The target is a Sel1 repeat family protein from Verrucomicrobiales.

Target sequence: MSTEVKAMKEKALSGDASAQLFLGQSYQRGSGVEKDLDEAIKWLRMSADQGNVYAPHILKKLEKNSESKPVGELDK

Starting antibody Fv, numbered sequentially along each chain: VH: QVQLQQSGAELVRPGTSVKMSCKAAGYTFTAYDIGWIKQRPGHGLEWIGDIDPSDGETNYNEKFKVKATLTADTSSVTAYMQLSSLTSEDSAIYYCTRRGWGTLDYWGQGTLVTVSA VL: DIVMTQSPSSLAMSVGQKVTLSCKSSQSLPRRSKRIRRFAWYQQKPGQSPKMLVYFATIRFSGVPDRFIGSGSGTDFTLTISSVQAEDLADYFCQQRSRNLVTFGAGTKLELK

Backbone model:
Amino acid sequence: MSTEVKAMKEKALSGDASAQLFLGQSYQRGSGVEKDLDEAIKWLRMSADQGNVYAPHILKKLEKNSESKPVGELDK
Amino acid sequence: QVQLQQSGAELVRPGTSVKMSCKAAGYTFTAYDIGWIKQRPGHGLEWIGDIDPSDGETNYNEKFKVKATLTADTSSVTAYMQLSSLTSEDSAIYYCTRRGWGTLDYWGQGTLVTVSA
Amino acid sequence: DIVMTQSPSSLAMSVGQKVTLSCKSSQSLPRRSKRIRRFAWYQQKPGQSPKMLVYFATIRFSGVPDRFIGSGSGTDFTLTISSVQAEDLADYFCQQRSRNLVTFGAGTKLELK
């Protein structure tokens, strides 16, 4: 985990919605941390639930992409 | 504060149509889909379909594909459902819901439709 | 189609008792990953619209008391109420979403003695 991602994780744990968005996107992309879509969805959902305006759009795109894939093959 | 406010109860005759509304507040309307649910006593909850307000894309339960028409108007922040060719089987409470990641996290108060000869 | 079977259909409990509600799917629910399932529990009190209690099978929605505990995977899911309160009188529904299909269980009616 990169120094930048570690710092943002501390802010995200304290409830910072923008940091939660950043961390969610970092897990989504594998940027500064190993890609993990489950962690991405978790952090993006927390950010969205706090009213972040970008997080819900990212979540919706991720959901629609996963629904277009064959059953049993999710985000590989 | 997320809120879905639905239009009032409808008393209608068989063979007619009804259109109900679901006005959203407290969140970015285009960021979430709106789902519609039918509830009849003794029949539980039935999913009718969803609409994406950002582009109008719909996804229907095959059972309701001819019965229901979903639309959304971003300028009024309102989703709509029209039910056509009403029969007594359409007498129910109809809910709109906000869909997030496959779950229905906020629900309107419901619109009662009574189809009576 | 995926059928969601809830049990029991109804039960009566005293305040403070532990309750476990069951929901079984006719097929193993597709997963995005090992931890996320498109499965939720809803509570509907008399005269009210449903409210989401638990999403992703195990995560409590905002404002839901700690006594509501979701668990399960594959075909078997449970909602546990660790210490039933008077305000928990309601119908409880499970719900899944897969292949753009949403299905609900028939519900469990919780009554208080």

All structures and binding effects described here are inferred by computation, not observed in experiments.

The interface after placing arginine at VH Ala31 and tryptophan at VL Phe61 is predicted to be less stable. Arg31, in CDR-H1, keeps alanine's packing on target Pro56 and His57 and adds a hydrogen bond to His57. Trp61, in CDR-L2, rests on target Arg45 and Asp49, where phenylalanine only grazed Arg45. However, CDR-L1 loses contacts with target Asp36, Asp38 and Ser66, which may outweigh these local gains. The starting design remains the baseline.

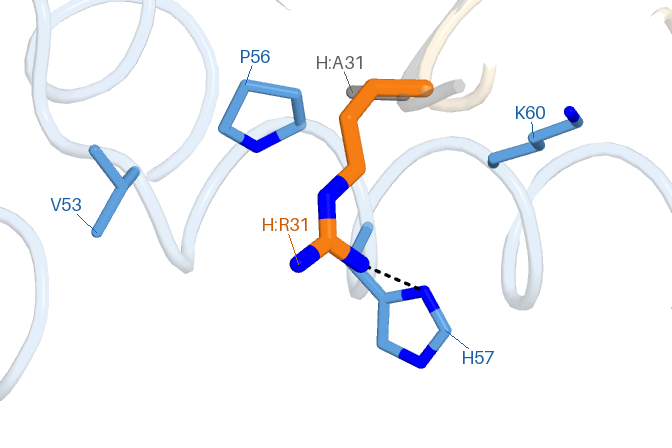
Arginine (orange) in place of VH Ala31 (gray), with target Val53, Pro56, His57 and Lys60 (blue). The close-ups each come from a single predicted structure, whose polar contacts are dashed; the text counts only contacts that most of the models share.

Assuming the binder acquires threonines in place of VL Ile36 and VL Tyr55, the modelled complex is far less stable. In the baseline, Ile36 of CDR-L1 lies against target Asp38 and Ile41, and framework Tyr55 against target Arg45. Shorter, polar threonines may cover this helix poorly, but the mutant has no reliable pose from which to judge either replacement.

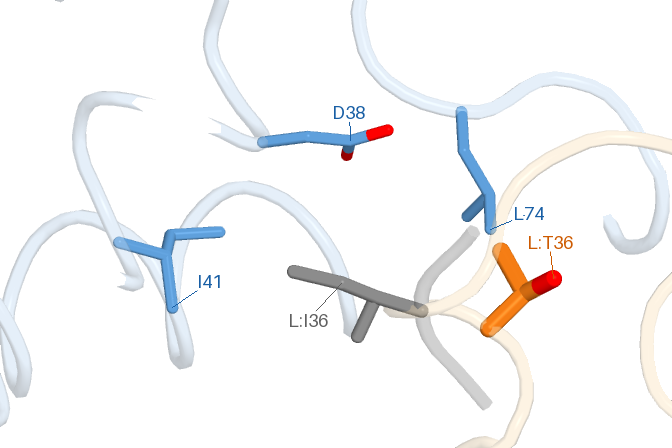
Threonine in place of VL Ile36, overlaid on the baseline pose, with target Asp38, Ile41 and Leu74.

Introducing leucine in place of VH Gly102 decreases predicted affinity. This CDR-H3 position keeps its backbone hydrogen bond to target Glu63, and the new side chain contacts Glu63 and Glu67. Meanwhile, VL Arg38 loses its salt bridge to target Glu67, and VL Arg35 its bridge to target Asp38. Hydrophobic bulk beside the glutamates may disturb their charge pairing, so glycine stays.

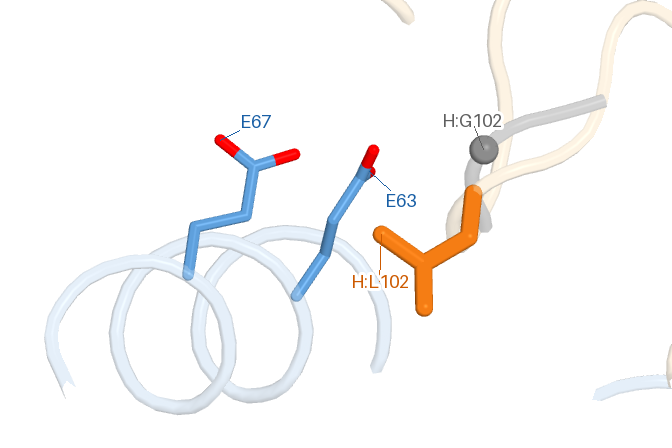
Leucine in place of VH Gly102, with target Glu63 and Glu67.

The next mutant has leucine in place of VL Arg32 and lysine in place of VL Arg35, and the predicted outcome is an improvement. Leu32 only brushes target Ser66 and Leu74, on which arginine packed. Lys35 trades salt bridges with target Asp36 and Asp38 for a backbone hydrogen bond to Asp38, still lying against it. Elsewhere, VL Ser33 reaches target Leu37 and VL Arg99 bonds to the target Glu67 backbone. CDR-L1 may sit more comfortably, though neither replacement can be credited alone. Both enter the baseline.

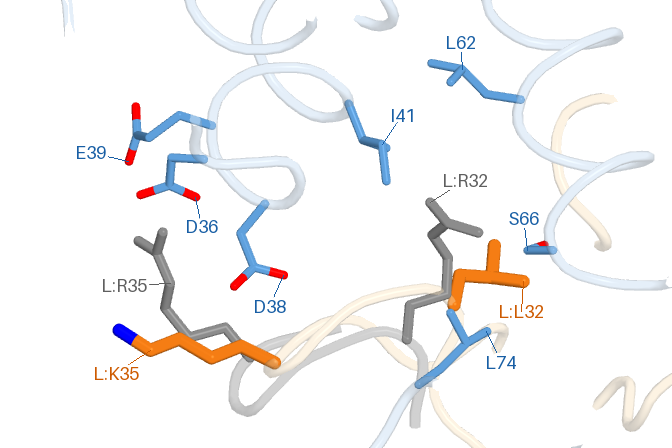
Leucine in place of VL Arg32 and lysine in place of VL Arg35, with target Asp36, Asp38, Ser66 and Leu74.

Arginine in place of VH Tyr32, together with isoleucine in place of VL Arg99, appears unfavorable to modelled binding. Arg32 contacts target Pro56 as tyrosine did. Ile99, in CDR-L3, packs on target Lys64 and Glu67 and retains a hydrogen bond to Glu67, but loses the one to the Lys69 backbone. VH Thr30 and VH Asp52 also lose bonds to target Lys60 and Lys64 respectively, and VH Arg99 sits near the like-charged Lys60. Poorer pairing at these lysines is a plausible cost, and the mutant is set aside.

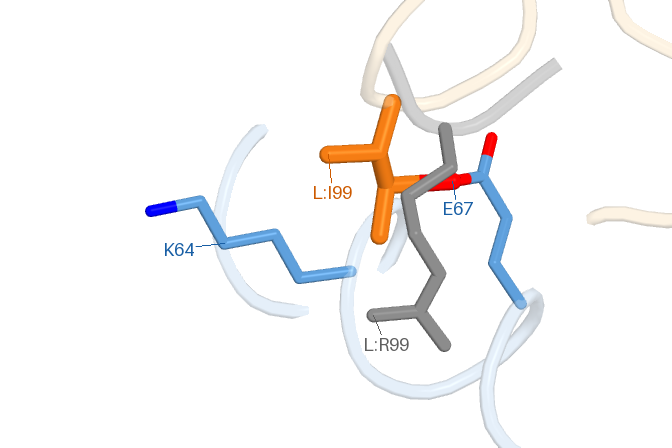
Isoleucine in place of VL Arg99, with the baseline binder overlaid on the new pose, beside target Lys64 and Glu67.

With isoleucine in place of VH Ala31 and asparagine in place of VL Arg38, the computed association deteriorates sharply. Ile31 touches target Pro56 and His57 just as alanine does. Arg38, in CDR-L1, lay against target Glu63 and Glu67 and formed salt bridges with both, whereas the short, neutral asparagine makes no lasting contact. That loss is the likelier cause, although it is not isolated. The baseline stands.

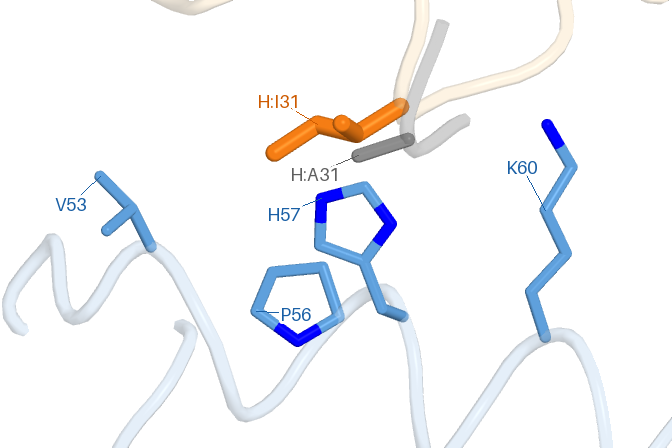
Isoleucine in place of VH Ala31, with target Val53, Pro56, His57 and Lys60.

The interface with leucine in place of VL Ile36 is predicted to be less stable. Leucine still meets target Asp38 and Ile41 but misses Lys42, and nearby VL Ser33 loses target Leu37. The two side chains are equally large and hydrophobic, so isoleucine's branching probably fits this helix better. It is retained.

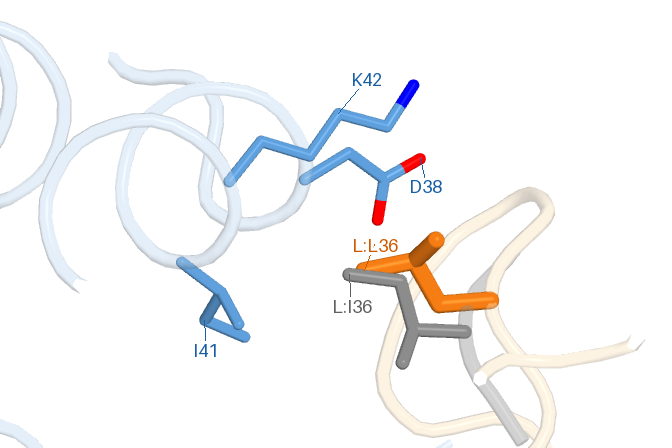
Leucine in place of VL Ile36, with target Asp38, Ile41 and Lys42.

Given phenylalanine in place of VH Asp52, the complex is expected to be less stable. The CDR-H2 aspartate forms salt bridges with target Lys60 and Lys64, while the ring merely rests on Lys60, and VH Thr30 loses its bond to that lysine. These lysines seem to need countercharge more than hydrophobic cover, so aspartate stays.

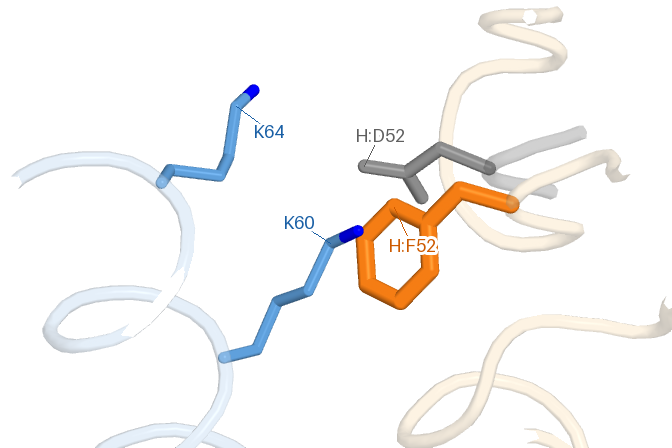
Phenylalanine in place of VH Asp52, with target Lys60 and Lys64.

Introducing tyrosine in place of VH Trp101 increases predicted affinity. Tryptophan, in CDR-H3, packed on target Ile41, Leu59, Leu62 and Glu63; tyrosine lies against Arg45, Leu59 and Glu63. Salt bridges form from VH Asp33 to target Lys64 and from VH Arg99 to target Glu67, while VH Glu57 loses Lys64. The smaller ring may settle more easily between the helices, though the contacts do not clearly explain the gain. Tyr101 joins the baseline.

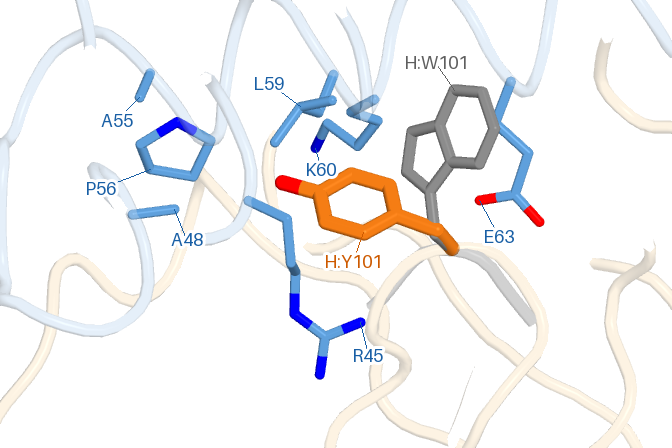
Tyrosine in place of VH Trp101, with target Arg45, Pro56, Leu59 and Glu63.

Leucine is put in place of VH Gly100 and serine in place of VL Lys34, and modelled binding improves. Leu100 preserves the backbone hydrogen bond to target Arg45 and adds packing on Arg45, Pro56 and Leu59, a largely nonpolar surface that glycine could not cover. Ser34 exchanges a backbone hydrogen bond to target Asp38 for packing on Leu37 and Asp38. VH Asp55 and Glu57 now pair with target Lys64, replacing VH Asp33 there. The added burial is a plausible explanation, but the replacements share the credit, and both are carried forward.

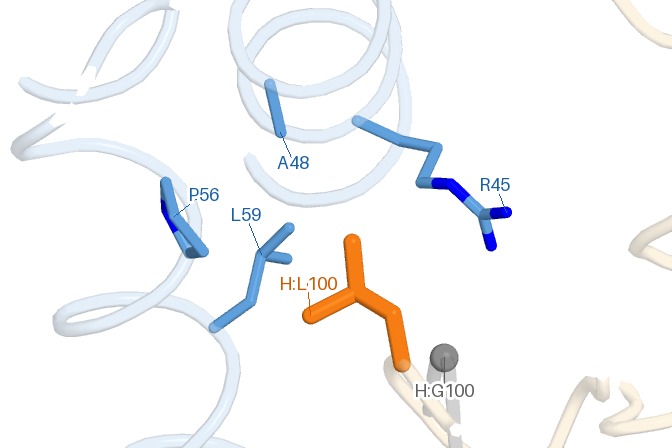
Leucine in place of VH Gly100, with target Arg45, Ala48, Pro56 and Leu59.

Arginine in place of VH Tyr101 appears strongly unfavorable to predicted binding. In the current baseline, tyrosine covers target Ile41, Leu59, Leu62 and Glu63. Arginine bonds to the Leu59 backbone and touches Leu59 and Glu63, but abandons Ile41 and Leu62, and VH Gly102 loses its bond to Glu63. This hydrophobic patch apparently suits a ring much better than a flexible, charged chain. Tyrosine stays.

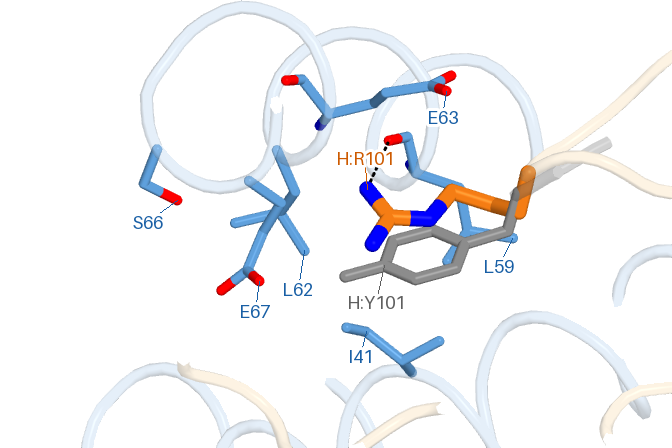
Arginine in place of VH Tyr101, with target Ile41, Leu59, Leu62 and Glu63.

With serine in place of VL Leu32, the computed association holds about steady. Leucine rests on target Ser66, while serine only skims target Asp75. Hydrophobic packing here therefore seems to contribute little, and the baseline keeps leucine.

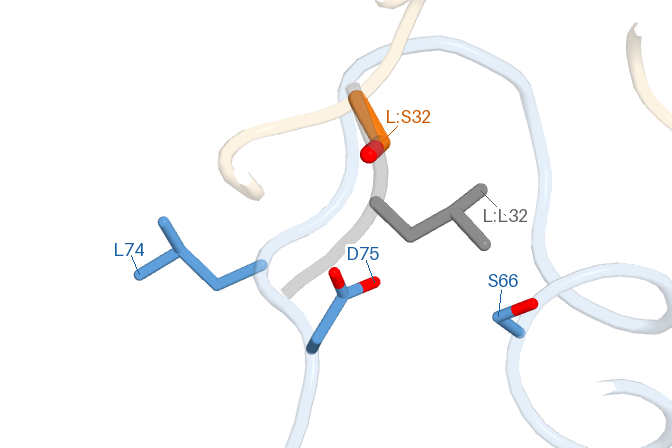
Serine in place of VL Leu32, with target Ser66, Leu74 and Asp75.

The interface with asparagine in place of VH Thr30 is predicted to be about as stable as before. Both residues bond to target Lys60 through their backbone, which probably explains the tolerance. Threonine remains.

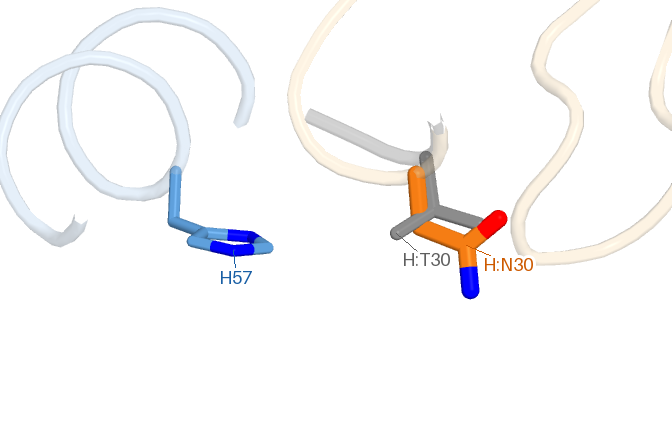
Asparagine in place of VH Thr30, with target His57.

If the binder takes tyrosine in place of VL Arg31, the modelled complex is roughly as stable as the baseline. Arginine's backbone hydrogen bond with the target Leu74 backbone gives way to faint contacts with Glu73, Leu74 and Asp75. This end of the target seems to matter little, and the replacement is not adopted.

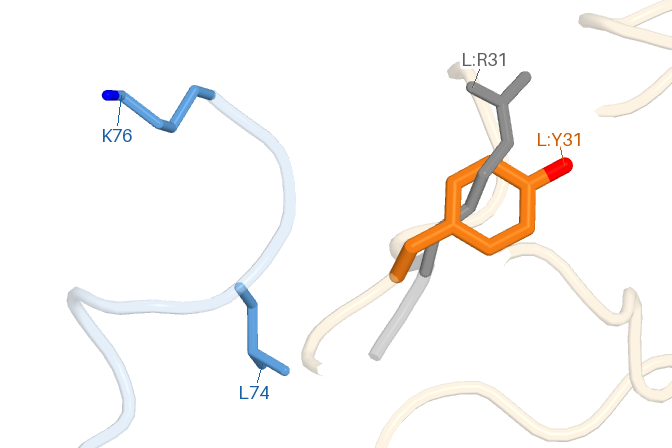
Tyrosine in place of VL Arg31, with target Leu74 and Lys76.

Introducing tyrosine in place of VL Arg38 and leucine in place of VL Ile59 decreases predicted affinity. Leu59, in CDR-L2, preserves the packing on target Lys42. Tyr38, like the earlier asparagine, keeps no stable hold on the target, forfeiting the salt bridges to Glu63 and Glu67. Both mutants point to a need for positive charge here, though each carries a second replacement. The baseline is unchanged.

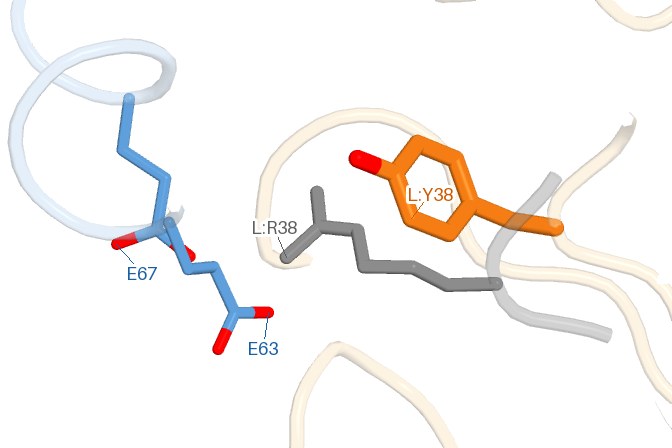
Tyrosine in place of VL Arg38, with target Glu63 and Glu67.

With serine put in place of VH Ala31, the predicted outcome is essentially no change. Serine keeps the contact with target Pro56 and drops the one with His57, which therefore seems dispensable. Alanine stays.

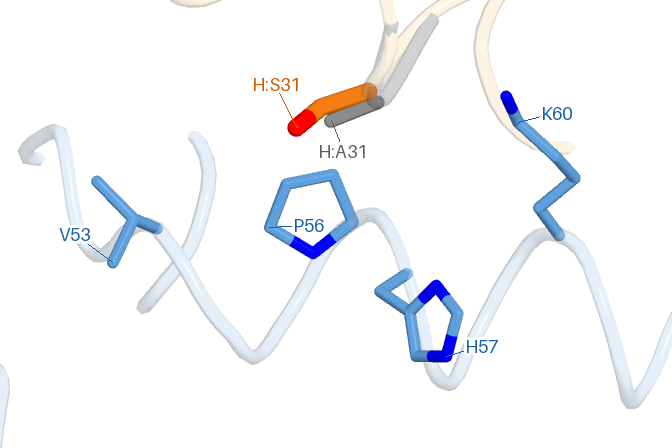
Serine in place of VH Ala31, with target Val53, Pro56, His57 and Lys60.

The best design carries VH Leu100 and Tyr101 with VL Leu32, Ser34 and Lys35. It is predicted to bind far better than the starting design, with a confidently modelled interface.

Final sequence: VH: QVQLQQSGAELVRPGTSVKMSCKAAGYTFTAYDIGWIKQRPGHGLEWIGDIDPSDGETNYNEKFKVKATLTADTSSVTAYMQLSSLTSEDSAIYYCTRRLYGTLDYWGQGTLVTVSA VL: DIVMTQSPSSLAMSVGQKVTLSCKSSQSLPRLSSKIRRFAWYQQKPGQSPKMLVYFATIRFSGVPDRFIGSGSGTDFTLTISSVQAEDLADYFCQQRSRNLVTFGAGTKLELK

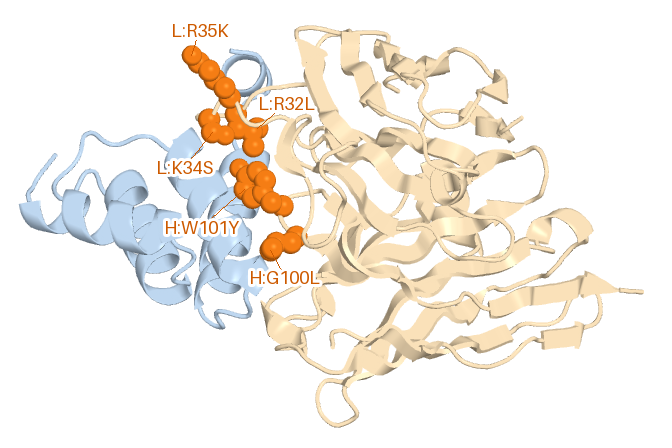
The final complex, with the target in pale blue, the binder in pale orange and side chains that differ from the start as orange spheres.

The predictions favor a hydrophobic center bordered by matched charges. In the center, they prefer tyrosine at VH 101 over target Ile41, Leu59 and Leu62, and isoleucine at VL 36 against target Asp38, Ile41 and Lys42. Leucine at VH 100, covering target Arg45, Pro56 and Leu59, is supported as part of a pair. Around this center, target Lys60 and Lys64 suit acidic side chains, notably VH Asp52, and target Glu63 and Glu67 appear to suit arginine at VL 38.

VH 30, VH 31, VL 31 and VL 32 each tolerate a replacement without gain, although larger side chains at VH 31 appear only in poorer double mutants. The models argue against arginine at VH 101, leucine at VH 102 or VL 36, shrinking VL Ile36 and Tyr55 together, and trading the salt bridges of VH Asp52 or VL Arg38 for neutral side chains.